The target was a PepSY domain-containing protein from Pseudomonadota.

Target sequence: MKKIQSILMVSMLLGTISVPAMADNDERIYRENRNQYITHDKAREIAIESVGGGYVKHDDVDFEYNRQYGAHFEVEVHGQDGREYEIKIDAKTGKVLYKHQDQ

Starting nanobody, numbered sequentially along the chain like the target: QVQLQESGGGLVQAGGSLRLSCAVSGIAVSENAMYWYRQAPGKQRELVAIILSSGSTFYADSAKGRFTISRDNTKNTVYLQMDNLKPEDTAVYYCNAFVDGSEYWGQGTQVTVSS

Backbone model:
């Protein structure tokens, strides 16, 4: 099970959620609806293309389900420009929903 | 079972060219992102080039304009054409892929550029 340390830092902005999103619940939703979603590997590729090149660590592609973005992937990209990016990708369509450069 | 096998390394004079190959089995290079990395003695492994399943390519600044990543889907092989080589390109070059959440590496091929 991946650590959820970064979720604690973001949960304050999502204060309308009474309990932080749990990786086990999101993983269950993914498995039960797998045929509707793109793969983690495809999400990784979309994220890399969206930032113009970089890499994504083994465990930095997470499926999430919440009210704000619905079923989506959260991808952390280490860009070739040396910057860190947070990308959210619609799990059904592969559309990039959110792109933020951490600096 | 995914396997990556690099070849084509060797000794070359500065300004010369080499073509590296990565023979791939267990996955289709047309359906998966493929990567070239390199590691020089005493340095961390660094990304050199990417080819995505879409065919889009990306390069590290040190490689832009000199290196070209490509693939042959019928041979299931990825290539790195390296032109105008410099001594600082001396490294072990690795082929890499992510498949179903697992990372795969080849054994590496040594490239040595003499001045």
């Amino acid at each position: 099970m991946k650590k959820i340390q970064s979720i604690l830092m973001v949960s304050m902005l999502l204060g309308t959620i009474s309990v932080p999103a749990m990786a086990d619940n999101d993983e269950r939703i993914y498995r039960e609806n797998r045929n509707q979603y793109i793969t983690h590997d495809k999400a990784r590729e979309i994220a890399i293309e969206s930032v113009g090149g970089g890499y994504v660590k083994h465990d930095d592609v997470d499926f999430e389900y919440n009210r704000q973005y619905g079923a989506h992937f959260e991808v952390e990209v280490h860009g070739q420009d040396g910057r860190e990016y947070e990308i959210k990708i619609d799990a059904k369509t592969g559309k990039v929903l959110y792109k933020h450069q951490d600096q | 079972q995914v396997q990556l096998q690099e070849s084509g390394g060797g000794l070359v004079q500065a300004g010369g060219s080499l073509r590296l190959s990565c023979a791939v089995s267990g996955i289709a290079v047309s359906e998966n992102a493929m990567y070239w990395y390199r590691q020089a003695p005493g340095k961390q492994r660094e990304l050199v080039a990417i080819i995505l399943s879409s065919g889009s390519t990306f390069y590290a600044d040190s490689a832009k304009g000199r290196f070209t990543i490509s693939r042959d889907n019928t041979k299931n092989t990825v290539y790195l054409q390296m032109d105008n080589l410099k001594p600082e390109d001396t490294a072990v070059y690795y082929c890499n892929a992510f498949v179903d959440g697992s990372e795969y590496w080849g054994q590496g091929t040594q490239v040595t550029v003499s001045s």

All structures and outcomes described here are predictions from a structural model, and none was verified by measurement.

Following F58→Y in the binder's CDR2, the complex with the target was predicted to be less stable. The phenylalanine had rested against the target's E49, G52 and G53, whereas the tyrosine variant could not be placed with confidence. Glycines let a ring lie close to the backbone, and such a close fit may have left little room for an added hydroxyl. F58 was kept.

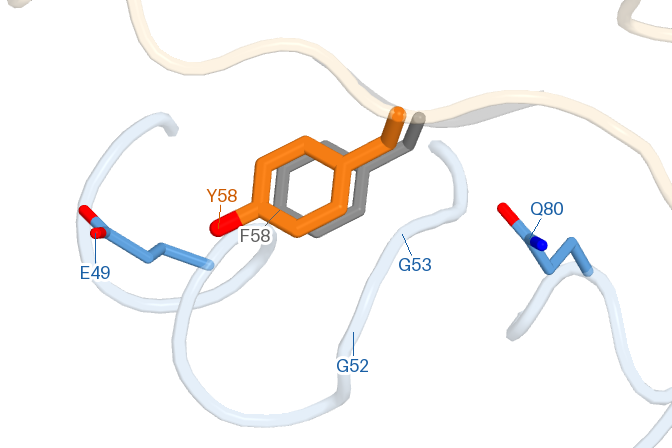
F58→Y near target E49, G52, G53 and Q80, with the old side chain in gray, the new one in orange and the target's residues in blue. Here and below, any dashes link polar atoms that lie close in one sampled model; a bond that most other predictions lack is treated as absent in the text.

The takeaway for S53→T, also in CDR2, was that predicted binding deteriorated sharply. The serine had hydrogen-bonded to E45, on a target helix, through both its backbone and its side chain. Threonine retains the hydroxyl, yet no reliable binding arrangement emerged. Its extra methyl group may have been hard to accommodate, and the serine stayed.

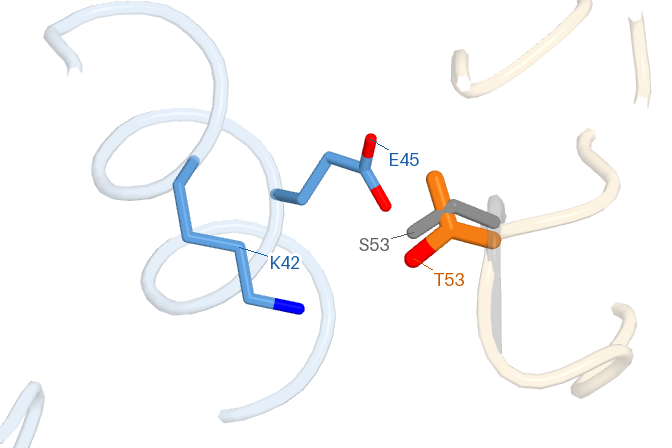
S53→T, laid onto the earlier design's pose, with target K42 and E45.

Once Y59→N was introduced into CDR2, binding was expected to stay about level with the best design so far. Both residues formed a backbone hydrogen bond to the target's Q80. A main-chain bond need not depend on the side chain, which probably explained the tolerance. With nothing gained, the mutation was not carried forward.

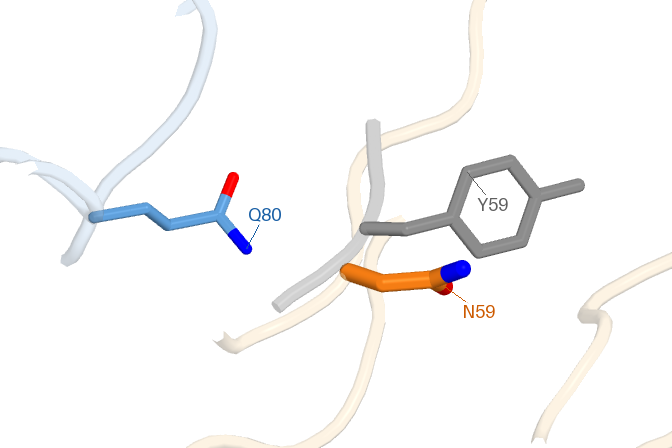
Y59→N with target Q80.

In the L52→H variant, modelled recognition of the target was much poorer. This CDR2 leucine had lain against the target's E45 and E49, and with histidine the binder's position became uncertain. Although glutamates are charged, their methylene groups offer a nonpolar surface, which leucine probably fitted better than a flat, polar ring. The leucine was retained.

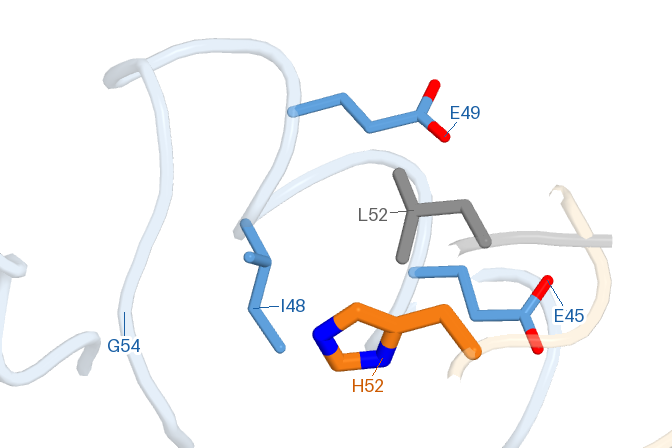
L52→H with target E45, I48, E49 and G54.

After S53→N, the binder was predicted to bind far more loosely. The model gave no dependable complex in which to look for serine's two hydrogen bonds to the target's E45. Asparagine can donate hydrogen bonds, but it is larger and holds its donor farther out. Together with the threonine result, this suggested that size and geometry mattered as well as polarity. S53 again remained.

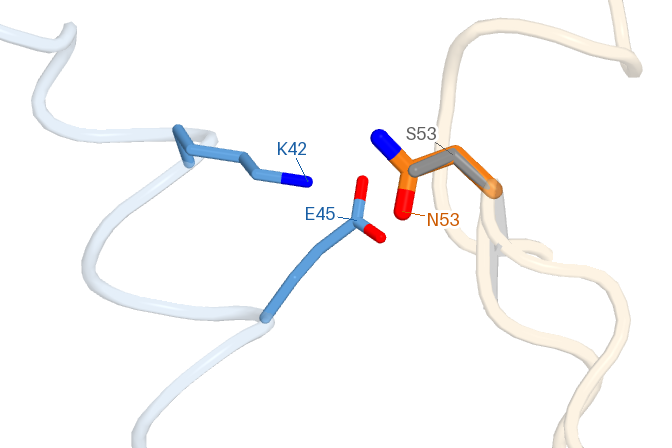
S53→N, laid onto the earlier design's pose, with target K42 and E45.

Following S56→R in CDR2, the modelled complex was more stable. The serine had made a hydrogen bond to the target's E49, while the arginine both lay against that glutamate and formed a salt bridge with it. A long, positively charged side chain plausibly suited this acidic part of the helix on both counts. The variant became the best design so far, and subsequent steps carried R56.

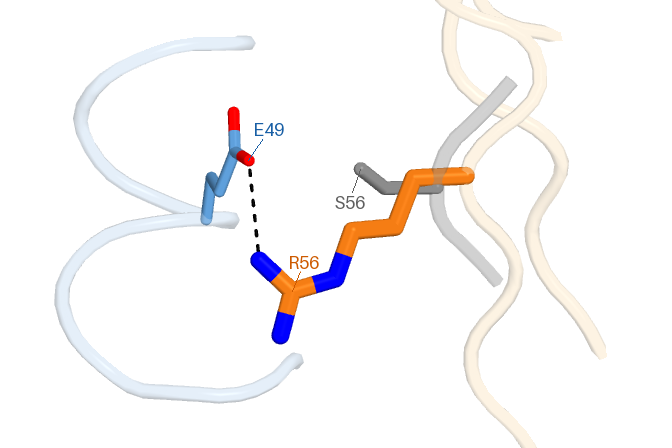
S56→R with target E49.

For E31→I in CDR1, the upshot was that predicted binding declined. Both side chains only grazed the target's E45, so the contacts did not explain the result. Removing a negative charge near an acidic surface might seem helpful, but a hydrophobic residue with little to cover may simply have been left exposed. The mutation was dropped.

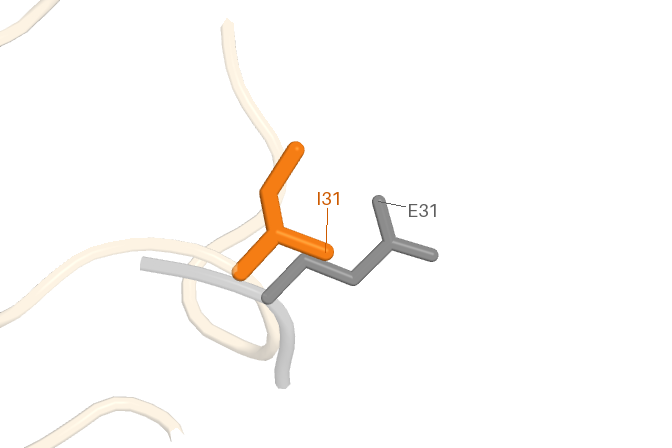
E31→I, with no target residue close enough to be drawn.

With L52→V in place, binding was expected to fall far below that of the best design so far. Leucine's packing against the target's E45 and E49 gave way to an uncertain binding mode. Valine is also hydrophobic, but it is shorter and branches closer to the backbone. Taken with the histidine result, this pointed to a need for leucine's particular shape and reach, and L52 stayed.

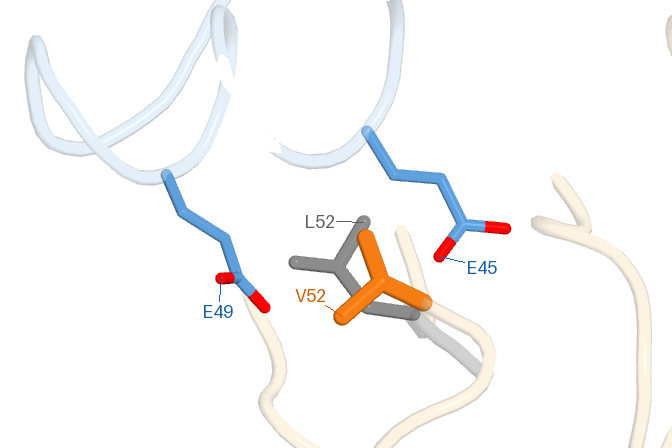
L52→V with target E45 and E49.

In the F98→Y variant, predicted recognition of the target was poorer. This CDR3 phenylalanine had packed against the target's R44 and H58. Tyrosine preserved both contacts and added a hydrogen bond to the backbone of H58, so the contacts alone did not account for the decline. The new bond may not have repaid the cost of taking a hydroxyl out of water. The mutation was set aside.

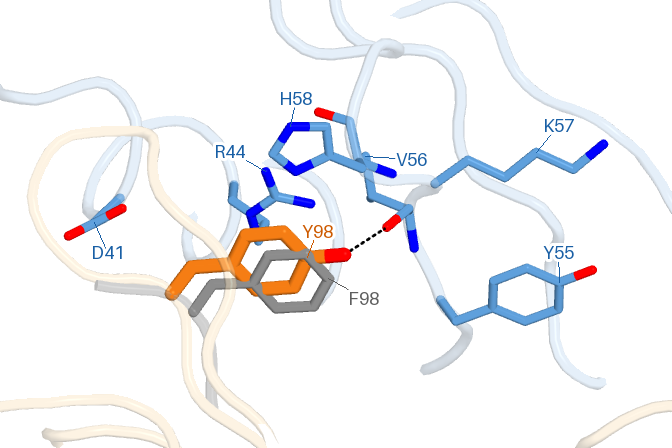
F98→Y with target D41, R44 and Y55 through H58.

After A33→V in CDR1, the binder was expected to hold the target much more weakly. The alanine had sat against the target's E45 and hydrogen-bonded to it through the backbone, but the valine variant had no clearly defined placement. Such a bond requires the main chain to come close, and two more methyl groups may have obstructed that approach. The alanine was preserved.

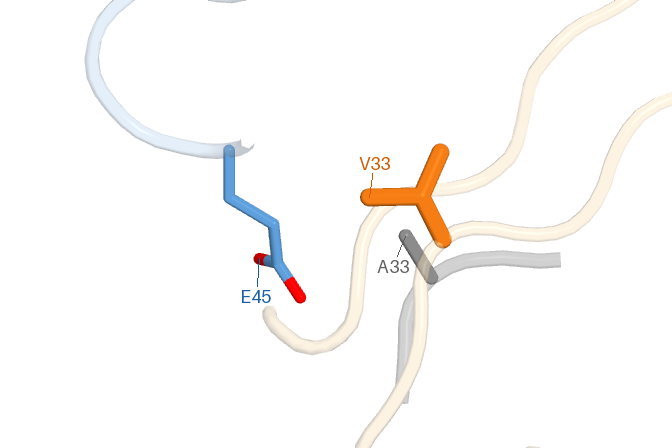
A33→V with target E45.

Following S54→V in CDR2, the computed stability of the complex fell. The serine had only brushed the target's E45, and the valine made no consistent contact with the target. So marginal a contact explained little, though a small polar residue may have suited this loop better than a branched hydrophobic one. S54 was left in place.

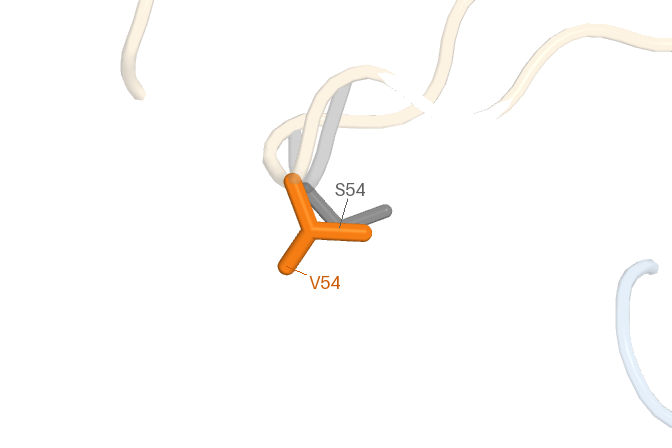
S54→V, with no target residue close enough to be drawn.

The result of I50→A in CDR2 was that predicted binding deteriorated greatly. The isoleucine had packed against G54 in a target loop, and with alanine the model could not settle on a complex. Shortening the side chain may have disturbed that contact or the neighboring binder residues, but the cause remained unclear. The mutation was not adopted.

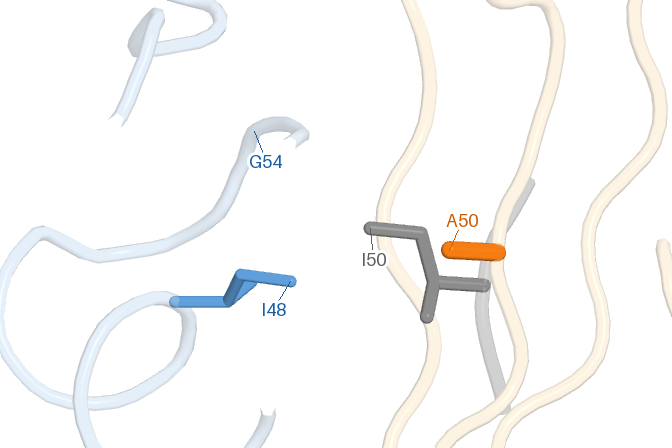
I50→A with target I48 and G54.

Once N32→H + I50→S were introduced into CDR1 and CDR2, binding was expected to increase relative to the best design so far. N32 had lightly touched the target's E45, and H32 lightly touched both D41 and E45. S50 gave up isoleucine's contact with target G54 and made no lasting one of its own, while the binder's G101 gained a backbone hydrogen bond to target D41.

The binder may have settled a little differently against the helix, but neither mutation was tested alone, so neither could take the credit. The result did show that a bulky residue at position 50 was dispensable in this combination, despite the outcome with alanine. Both mutations joined R56 in the new best design so far.

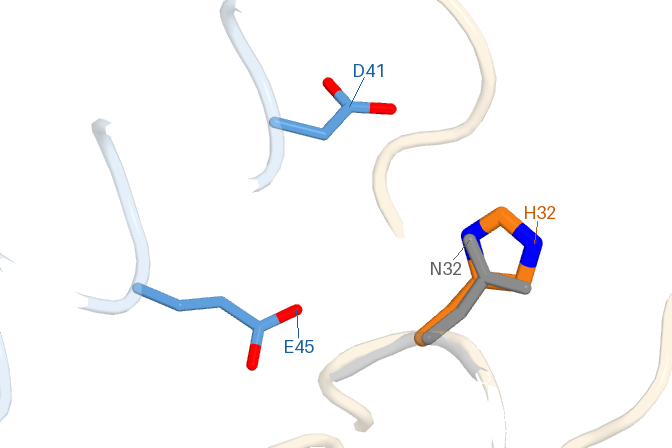
N32→H with target D41 and E45.

In the L52→G + Y59→W variant, both mutations lying in CDR2, modelled recognition was far poorer. The binder's L52 had been packing against target E49, and its Y59 had held the backbone hydrogen bond to target Q80. Neither replacement could be located reliably on the target. Losing the leucine side chain was a plausible cause, given the earlier steps at that position, but the bulky tryptophan could also have contributed. Both mutations were discarded.

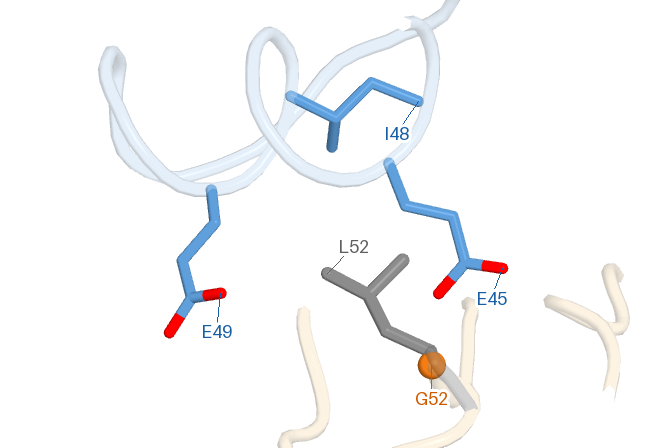
L52→G, laid onto the earlier design's pose, with target E45, I48 and E49.

After S53→T, now made on the design carrying H32, S50 and R56, the binder was predicted to bind more loosely. This time the threonine could be placed: it kept both hydrogen bonds to the target's E45 and also packed against that residue. The contacts therefore showed no obvious loss, although the methyl group may have imposed some strain. The penalty was smaller than before, but serine was still preferred.

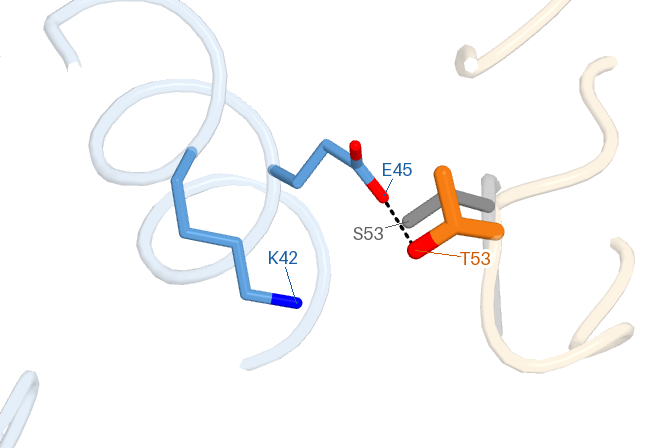
S53→T with target K42 and E45.

Following D100→E in CDR3, the complex was predicted to be much less stable. The aspartate had formed a backbone hydrogen bond to the target's D41, even though the two negative charges lay close together. With glutamate, the binder's placement was no longer trustworthy. The longer side chain retained the charge and may have worsened the repulsion or disturbed the loop. D100 remained.

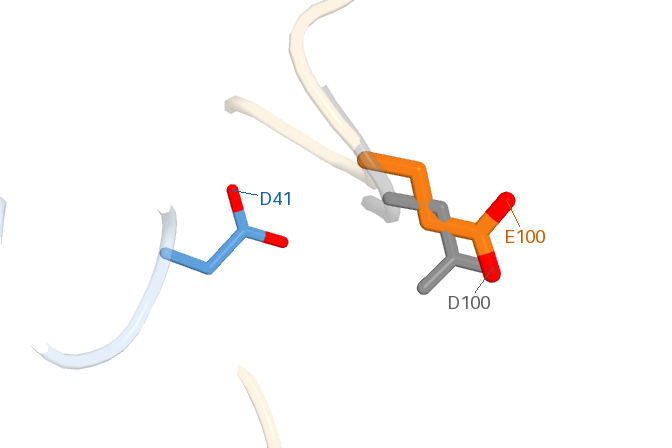
D100→E with target D41.

For Y35→L + G101→T, in CDR1 and CDR3, the takeaway was that predicted binding worsened markedly. Y35 had packed against the target's I48, whereas L35 only skimmed target Y55. G101 had hydrogen-bonded through its backbone to target D41, whereas T101 made only glancing contact with target H40 and H58.

Elsewhere, the binder's H32 gained a hydrogen bond to target D41, and its F98 packed against target K57. The binder's D100 gained a backbone hydrogen bond to target R44 and no longer had its charge close to D41. These apparent gains evidently did not compensate. Losing the aromatic cover over I48, losing glycine's flexibility, or both could have been responsible, and the pair was not kept.

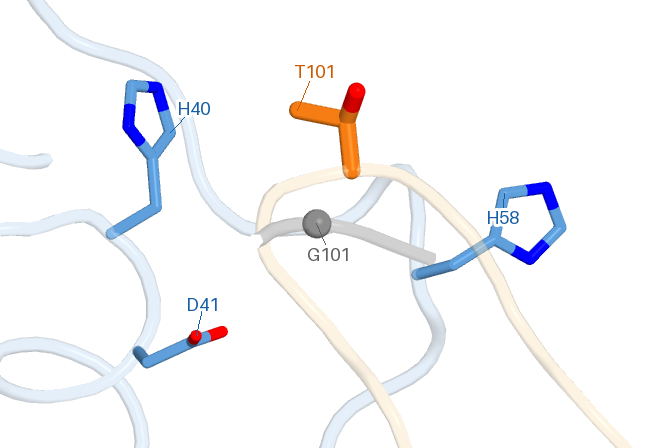
G101→T with target H40, D41 and H58.

With F98→I in CDR3, binding was expected to rise above that of the best design so far. Isoleucine packed against the target's R44 and H58, as phenylalanine had, and the binder's E103 now also lay against H58. Three contacts disappeared: binder L52 with target E49, and the backbone hydrogen bonds from binder Y59 to target Q80 and from binder G101 to target D41. Since tyrosine had fared worse here, a smaller, nonpolar side chain may have let CDR3 fit more comfortably. The mutation was kept.

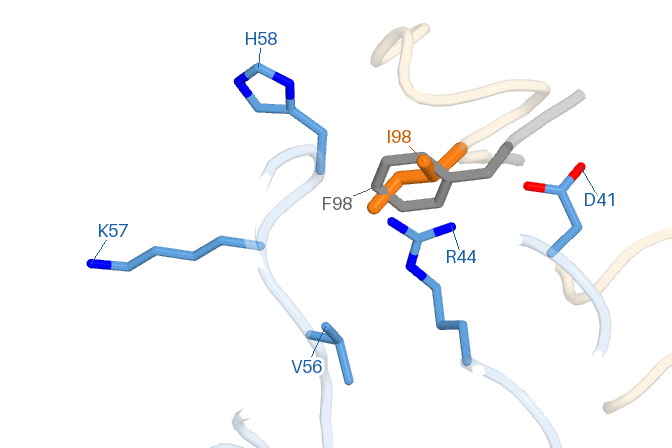
F98→I with target D41, R44, V56, K57 and H58.

This variant was the best design overall, carrying N32→H + I50→S + S56→R + F98→I. It was predicted to bind far better than the starting nanobody, and its interface was modelled with confidence.

Final sequence: QVQLQESGGGLVQAGGSLRLSCAVSGIAVSEHAMYWYRQAPGKQRELVASILSSGRTFYADSAKGRFTISRDNTKNTVYLQMDNLKPEDTAVYYCNAIVDGSEYWGQGTQVTVSS

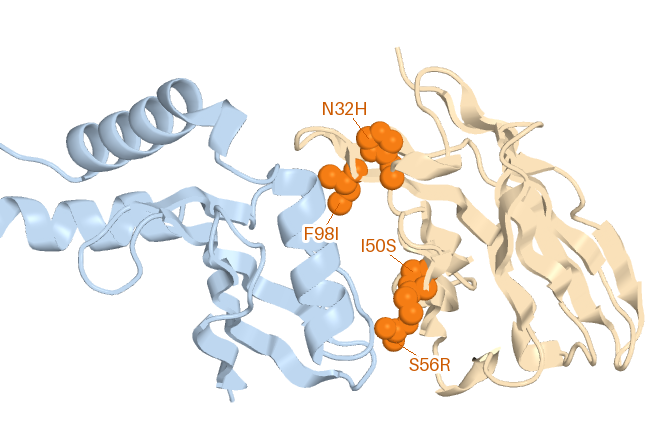
The whole final complex, with the target in pale blue, the binder in pale orange and the side chains that differ from the start as orange spheres.

Taken together, the predictions favored a binder closely fitted to the target's helical face from D41 to E49 and to the adjoining loop. Around target E45, they favored small residues at binder positions 33 and 53, with alanine and serine supplying hydrogen bonds, and leucine at 52 for packing. Target E49 was best served by the positive charge of binder R56. Aromatic residues covered the neighboring surface, with binder Y35 on target I48 and binder F58 on target E49, G52 and G53. The framework residue L47 lay against target G54, Y55 and Q80.

In CDR3, the predictions favored a compact hydrophobic residue, isoleucine, at 98 against target R44 and H58. Binder D100 and G101 contributed backbone hydrogen bonds to target D41 and H58, respectively, and E103 added packing on H58. Histidine at 32 and serine at 50 were supported only as a pair.

The predictions disfavored extra bulk at binder positions 33 and 53, every replacement tried for L52, added hydroxyls on the rings at 58 and 98, and a longer acid at 100. Alanine alone at 50, hydrophobic residues at the peripheral positions 31 and 54, and the combination Y35→L + G101→T also fared poorly. Throughout, a good fit appeared to matter more than additional contacts.